Researcher: The target is a PqqD family protein from Streptosporangiales, possibly just one domain of it.

Its sequence is: MDLQHFPIREKEVRAYRVDGKTILFRYLDRYQTNEVGGFIVARCDARHTVDDIVLSLMERYEIDRERALGAVTGFLRDMRAKGFLRLTDKNEA

The starting binder, a nanobody, is: DVQLQASGGGSVQAGGSLRLSCVASQNLSIFKIVGWYRQVPGSQRERVALIENEDIEYAGSVEGRFTISRDNAKNSIYLQMNNLKPEDSAVYYCRAIHQRHYWGQGTQVTVSS

A model of the two together, with the target as the first chain:
């Protein structure tokens, strides 16, 4: 996973916050994230690189880079496989 | 390795002002995240102010009274604290994040009523 790429939600995906949790919708499919997943999804806006999100997670949860990197890349890989987001090499903000 | 040196703390009366400074030993410009945190003995450390890339965040209790800034040319991070209250009394720590967390040693702020 290229740390300088920009995660972005797929165009058909909507994200809603309900009771502090984030729910992703893609057509009839829905997926509820945990708190950390919601934090990452909120930054999948084509304005933050993968590395930017790693740094944000390190600050927010006071964890080292290795742990933050594993959490971010693991979550992004899973969400990309589910069709909820993609990575782009361009800042689209 | 990067070292951060915090200074500018002291004693002031309620309603007064202080300016905290944090000087980095190396190129501050590589740090996308810099911030100020505070801790009262026996309590958890609290985020006070954060610069994350272009975005600035403040704790609700200090918003409108405190201003975080950075000057990369001087390798410095600042916290301007106005209209100080006794509940602002704490040790204030600066922090910078790149490959790891870098913390300053802290500077004491004491606000008397």
């Amino acid at each position: 996973m290229d740390l300088q790429h920009f995660p972005i939600r797929e165009k058909e995906v909507r994200a809603y916050r309900v009771d502090g949790k984030t729910i992703l919708f893609r057509y009839l499919d829905r997926y509820q994230t945990n708190e950390v997943g919601g934090f990452i999804v909120a930054r999948c806006d084509a304005r933050h690189t993968v590395d930017d999100i790693v740094l944000s997670l390190m600050e927010r949860y006071e964890i080292d880079r290795e742990r933050a990197l594993g959490a971010v890349t693991g979550f992004l890989r899973d969400m990309r496989a589910k069709g909820f987001l993609r990575l782009t090499d361009k800042n689209e903000a | 390795d990067v070292q951060l040196q915090a200074s500018g703390g002291g004693s002031v009366q309620a309603g007064g002002s202080l300016r905290l400074s944090c000087v980095a030993s190396q190129n501050l410009s590589i740090f996308k995240i810099v911030g100020w945190y505070r801790q009262v003995p026996g309590s958890q450390r609290e985020r006070v102010a954060l610069i994350e890339n272009e975005d600035i965040e403040y704790a609700g209790s200090v918003e409108g009274r405190f201003t975080i800034s950075r000057d990369n040319a001087k390798n410095s991070i600042y916290l301007q604290m106005n209209n100080l209250k006794p509940e602002d009394s704490a040790v204030y720590y600066c922090r910078a994040i790149h490959q790891r967390h870098y913390w300053g040693q802290g500077t004491q702020v004491t606000v008397s009523s």

Both chains are numbered sequentially, without an antibody scheme. Where is the site?

Modeller: It is a helical stretch and adjoining loop, where acidic D52, E59 and E62 surround hydrophobic L55 and M58. The binder meets it with all three CDRs and some framework. Every structure and binding change here is a computational prediction, not an observation.

Researcher: The first step is E54D, in the binder's CDR2. What happens?

Modeller: Predicted binding is essentially unchanged. Neither glutamate nor the shorter aspartate keeps steady contact with the target, and the charge is the same. The starting design remains the current lead.

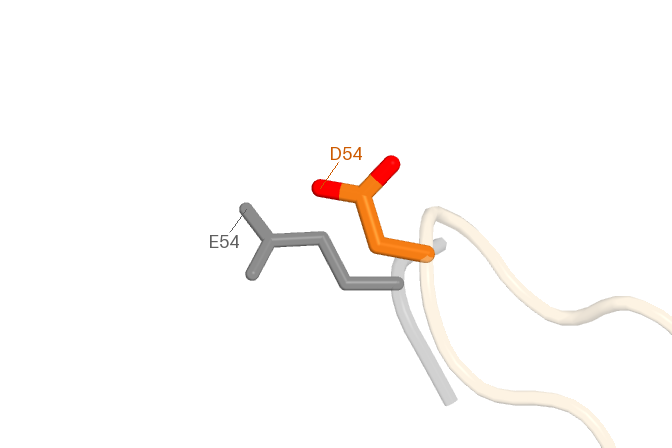
E54D, with no target residue near enough to draw; close-ups show the old side chain in gray, the new in orange and target residues in blue. Each close-up shows one of several predicted models, with close polar atoms joined by dashes; some don't hold up in repeat predictions, and the text doesn't count them.

Researcher: What about H98R, in CDR3?

Modeller: It gives a predicted gain and joins the current lead. Both side chains only graze the target's L55, M58 and R65, so the contacts don't explain it. A positive charge may simply suit this acidic surface.

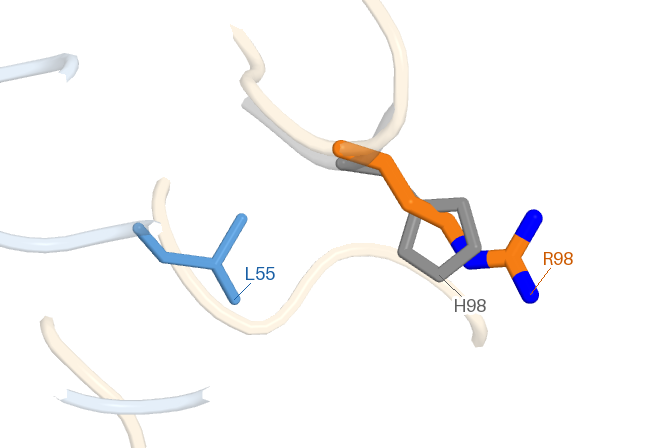
H98R beside the target's L55.

Researcher: And R95Y together with Q99W, both in CDR3?

Modeller: The pair brings a large predicted loss and is dropped. Binder R95 forms salt bridges with the target's E59 and E62, while Q99 only brushes M58 and R65. The variant has no reliable pose, so its contacts are unknown. Removing the charge is a plausible cause, but the bulky tryptophan could contribute.

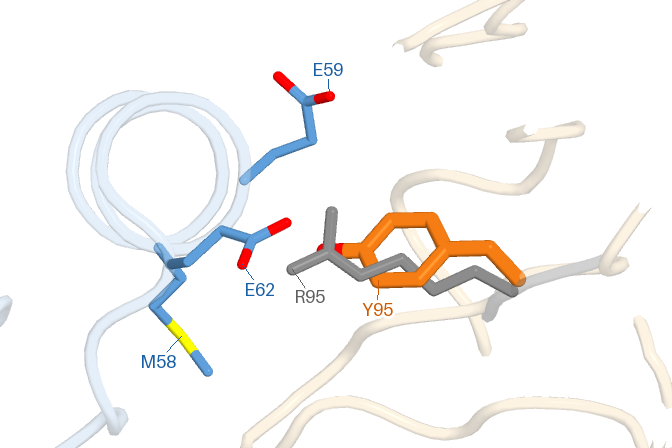
R95Y near the target's M58, E59 and E62, with the variant laid onto the earlier design's pose.

Researcher: What does R98T do?

Modeller: Predicted binding is much weaker, so R98 stays. Threonine skims the same three target residues. Elsewhere, binder R95 gains a hydrogen bond to the backbone of target E59, but binder R47 comes close to target R60. Those like charges may repel, and the short, branched threonine may support the loop less well than histidine or arginine.

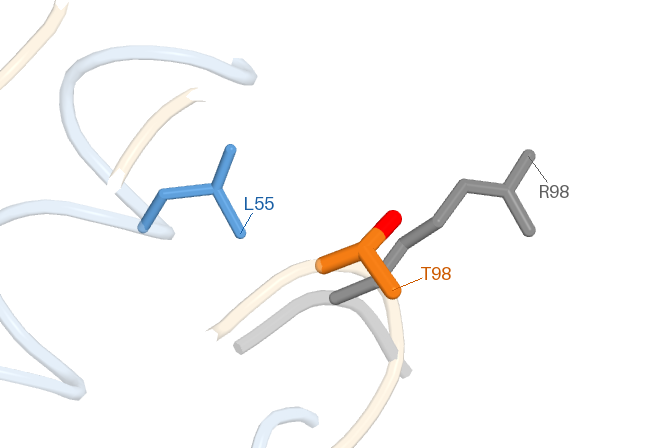
R98T beside the target's L55.

Researcher: How does H101M fare, further along CDR3?

Modeller: It causes a large predicted loss and is set aside. Histidine lies against the target's M58 and hydrogen-bonds to the backbone of I63. Methionine does neither, resting on E62 instead. Its side chain cannot donate a hydrogen bond, which probably costs CDR3 an anchor on the target's loop.

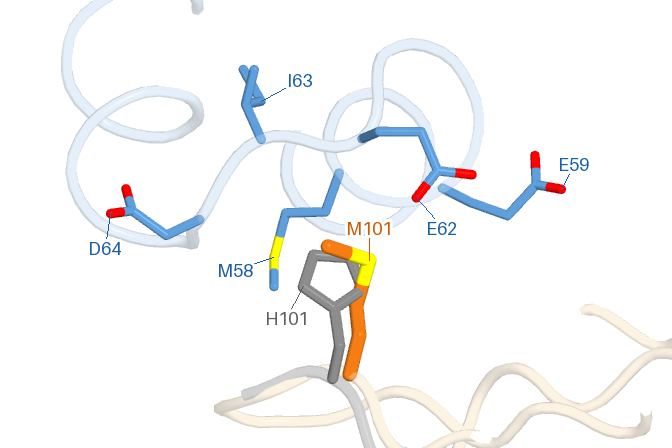
H101M with the target's M58, E59, E62, I63 and D64.

Researcher: And R95H?

Modeller: Predicted binding falls sharply, and the current lead keeps R95. Arginine bridges the target's E59 and E62, whereas histidine makes no lasting contact. Shorter and mostly neutral, it seems to lack the reach and charge this acidic pair calls for.

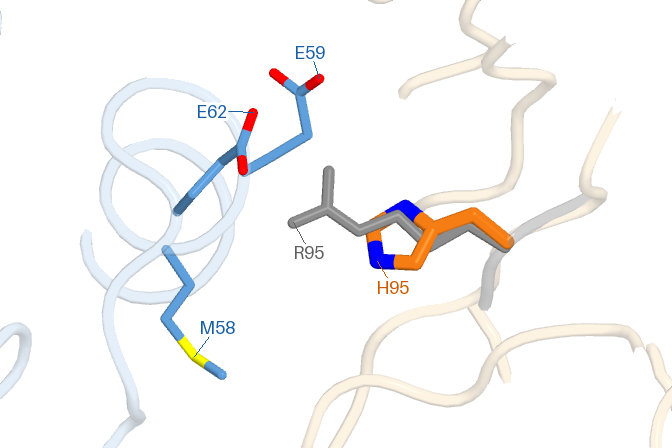
R95H with the target's M58, E59 and E62.

Researcher: What if I33Y in CDR1 is combined with L50N in CDR2?

Modeller: That is a large predicted loss, and neither is kept. Binder I33 sits against the target's L55 and E59, and L50 also covers E59. The variant's placement is too uncertain to read new contacts. Tyrosine may crowd the helix, or asparagine may remove useful nonpolar cover; this step cannot separate them.

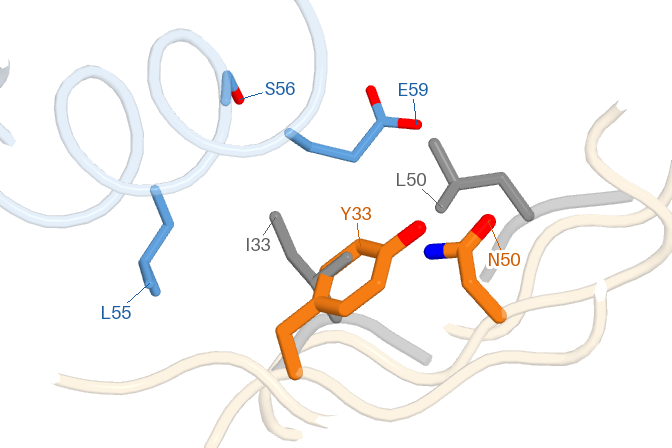
I33Y and L50N with the target's L55, S56 and E59.

Researcher: Next is N53L in CDR2, with R100S in CDR3.

Modeller: Predicted binding is stronger, and both enter the current lead. Asparagine hardly reaches the target's D52, whereas leucine nestles against D52 and H48. Binder position 100 goes from no steady contact to a light touch on target M58. Meanwhile, binder K32 leaves target L55, and binder R45 loses its salt bridge with E62. The new packing could explain the gain, but neither mutation can be credited alone.

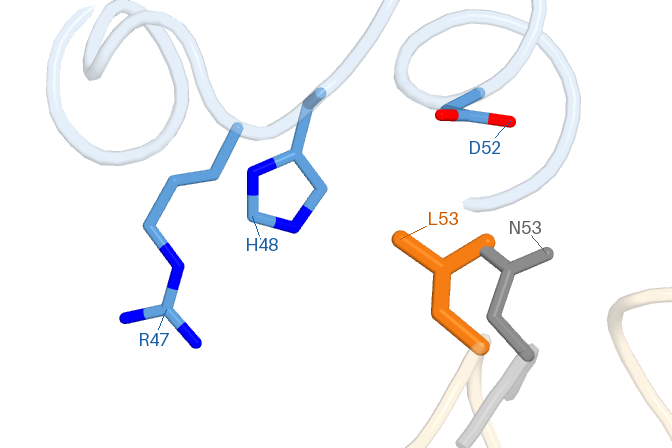
N53L with the target's R47, H48 and D52.

Researcher: What comes of K32L, in CDR1?

Modeller: A large predicted loss, so K32 is retained. Leucine touches the target's D52 but cannot replace lysine's salt bridge, and the pose shifts. Binder E52 gains a hydrogen bond to target H48, while binder L53 and E54 engage target R47. However, binder I33 comes off L55, and binder R47 and L50 lose E59. The lysine may hold the binder in register along the helix.

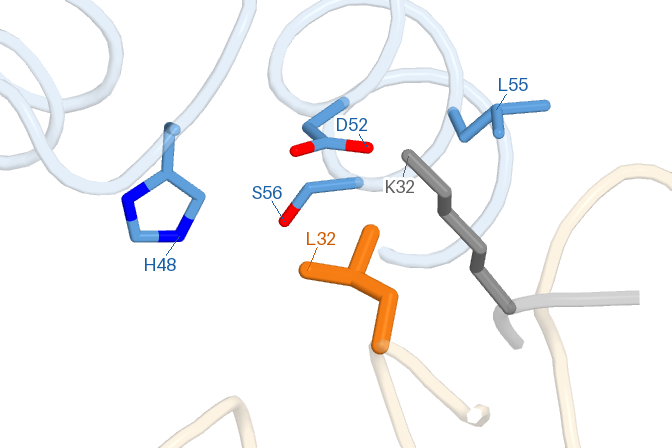
K32L with the target's H48, D52, L55 and S56.

Researcher: And L53F?

Modeller: This is a predicted gain, and F53 goes into the current lead. The target partners are still H48 and D52. A broad, flat ring probably fits against them more fully than leucine does, though no new contact confirms that.

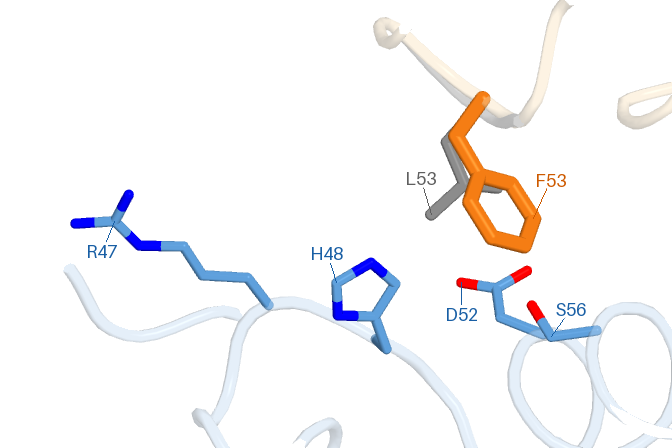
L53F with the target's R47, H48, D52 and S56.

Researcher: How about F53Y?

Modeller: Predicted binding is weaker, so phenylalanine stays. Tyrosine keeps the packing and adds hydrogen bonds to the target's S56 and the backbone of D52. The contacts alone don't account for the loss. Perhaps those bonds fail to repay the cost of stripping water from the hydroxyl.

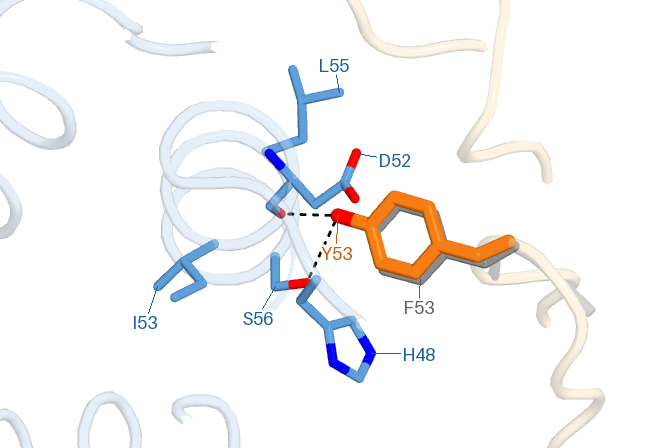
F53Y with the target's H48, D52, I53, L55 and S56.

Researcher: What about K32Q with E52L, in the binder's CDR1 and CDR2?

Modeller: Together they make predicted binding far weaker and are discarded. Glutamine merely brushes the target's D52 and L55, without lysine's salt bridge. Leucine gives up the hydrogen bond from binder E52 to target S56 and finds no steady partner. Binder F53 picks up target L55, apparently too little compensation. The result agrees with K32L, although either mutation could contribute.

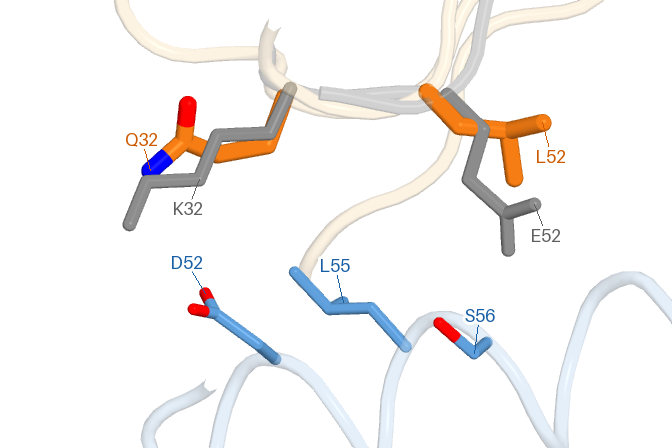
K32Q and E52L with the target's D52, L55 and S56.

Researcher: And I33T?

Modeller: The predicted loss is large, and I33 remains. Threonine keeps contact with the target's E59 but loses L55. Binder K32 moves against L55, while binder F53 slips off target H48. The smaller, polar side chain likely covers the helix's exposed leucine poorly.

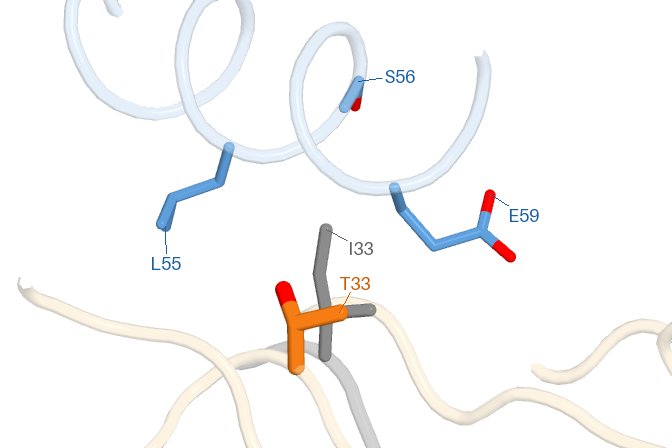
I33T with the target's L55, S56 and E59.

Researcher: What does I97V do, in CDR3?

Modeller: It weakens predicted binding and is not carried forward. Isoleucine spans the target's M58 and E59, but valine, one carbon smaller, reaches only M58. Binder R95 now leans on E59 and loses its salt bridge with E62, suggesting that a small gap can disturb a neighbouring charge pair.

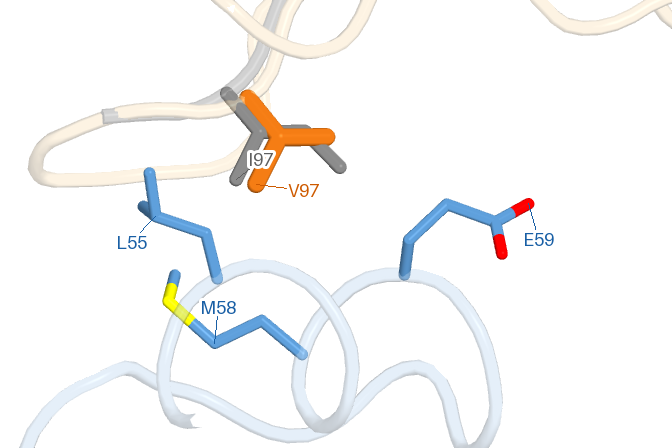
I97V with the target's L55, M58 and E59.

Researcher: How do L50Y and F53N fare together, both in CDR2?

Modeller: Predicted binding drops steeply, leaving the current lead unchanged. Tyrosine rests on the target's E59 as leucine does, but asparagine loses H48 and scarcely meets D52. Binder K32 and H101 gain packing on target L55 and E62, respectively, while binder R95 loses its E62 salt bridge. The missing ring is a likely factor, though the tyrosine may share responsibility.

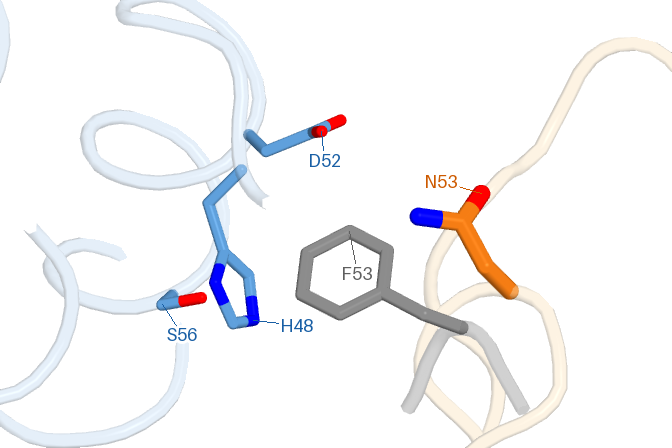
F53N with the target's H48, D52 and S56.

Researcher: And R95E?

Modeller: It produces a large predicted loss, so arginine is kept. No dependable pose emerges. A negative charge replacing the partner of the target's E59 and E62 would be expected to repel them, consistent with the other replacements here, which also give up arginine's positive charge.

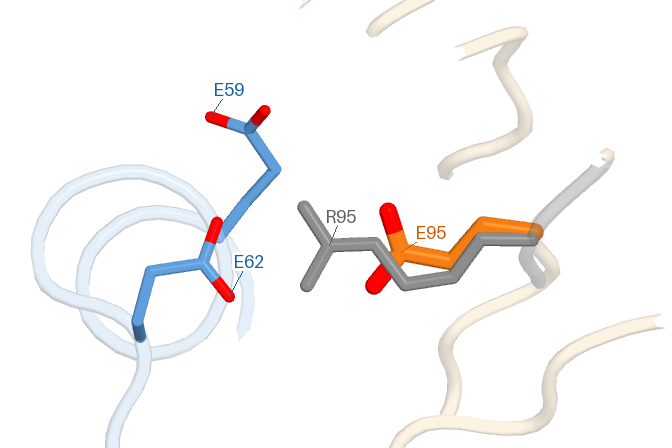
R95E near the target's E59 and E62, with the variant laid onto the earlier design's pose.

Researcher: What happens with Q99E?

Modeller: Predicted binding stays about level, and the current lead keeps Q99. Glutamine hydrogen-bonds to the target's R65, whereas glutamate only grazes R65 and M58. No salt bridge forms despite the opposite charges, and the hydrogen bond appears to matter little.

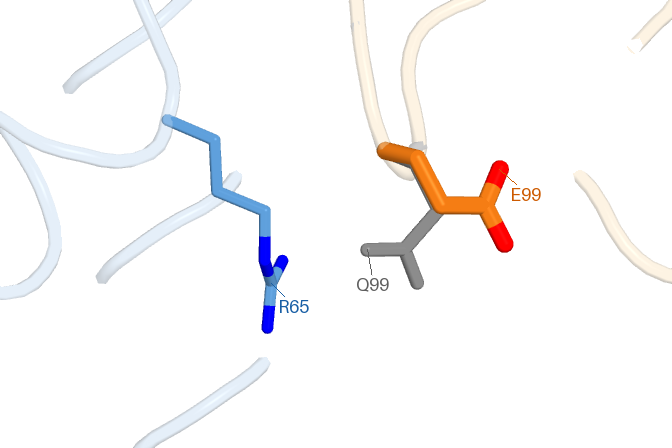
Q99E beside the target's R65.

Researcher: And I97M?

Modeller: Predicted binding is much weaker, and I97 stays. Methionine adds the target's L55 to its contacts with M58 and E59, and binder E52 gains a salt bridge with target R43. But three links disappear: binder R95 to E59, Q99 to R65, and H101 to the I63 backbone. The longer side chain may displace CDR3. Taken with valine, this suggests isoleucine's shape matters.

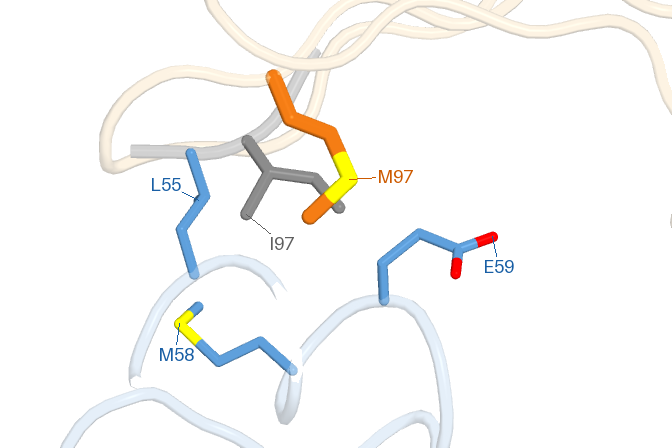
I97M with the target's L55, M58 and E59.

Researcher: Which design comes out best overall?

Modeller: The one carrying N53F, H98R and R100S. Its predicted binding is far stronger than the starting design's, and its interface is modelled with confidence.

Its sequence is: DVQLQASGGGSVQAGGSLRLSCVASQNLSIFKIVGWYRQVPGSQRERVALIEFEDIEYAGSVEGRFTISRDNAKNSIYLQMNNLKPEDSAVYYCRAIRQSHYWGQGTQVTVSS

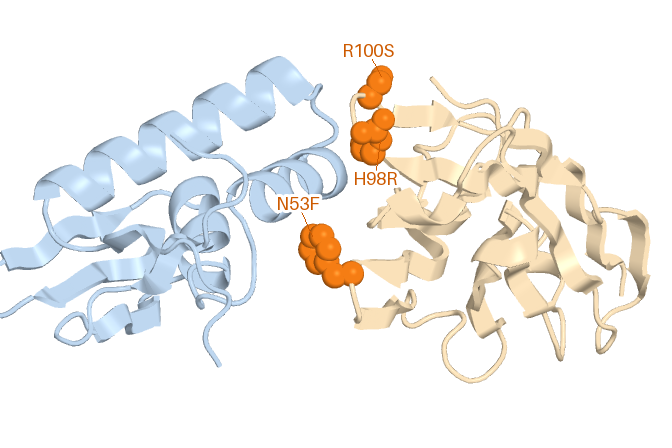
The whole final complex, with the target in pale blue, the binder in pale orange and side chains that differ from the start as orange spheres.

Researcher: So what does this target want from a binder?

Modeller: The predictions favor positive side chains facing its acids: binder K32 for target D52, and R95 for E59 and E62. Binder R47 and Y37 also bond to E59, though neither is varied here. Arginine is favored at binder position 98 too, despite little direct contact.

Around those charges, they favor closely fitted nonpolar side chains: binder I33 on target L55 and E59, I97 on M58 and E59, and F53 on H48 and D52. Binder H101 supplies both packing on M58 and a hydrogen bond to the I63 backbone. Binder L50 and E52 contact E59 and S56, respectively, but change only in paired mutations, so their individual worth is uncertain. Binder positions 54 and 99 tolerate the conservative swaps tried.

The predictions argue against removing the charge at binder 32 or 95, resizing the isoleucines, replacing H101 with methionine, putting threonine at 98 or adding a hydroxyl to F53. Extra contacts alone are a poor guide, since several variants gain them while predicted binding weakens.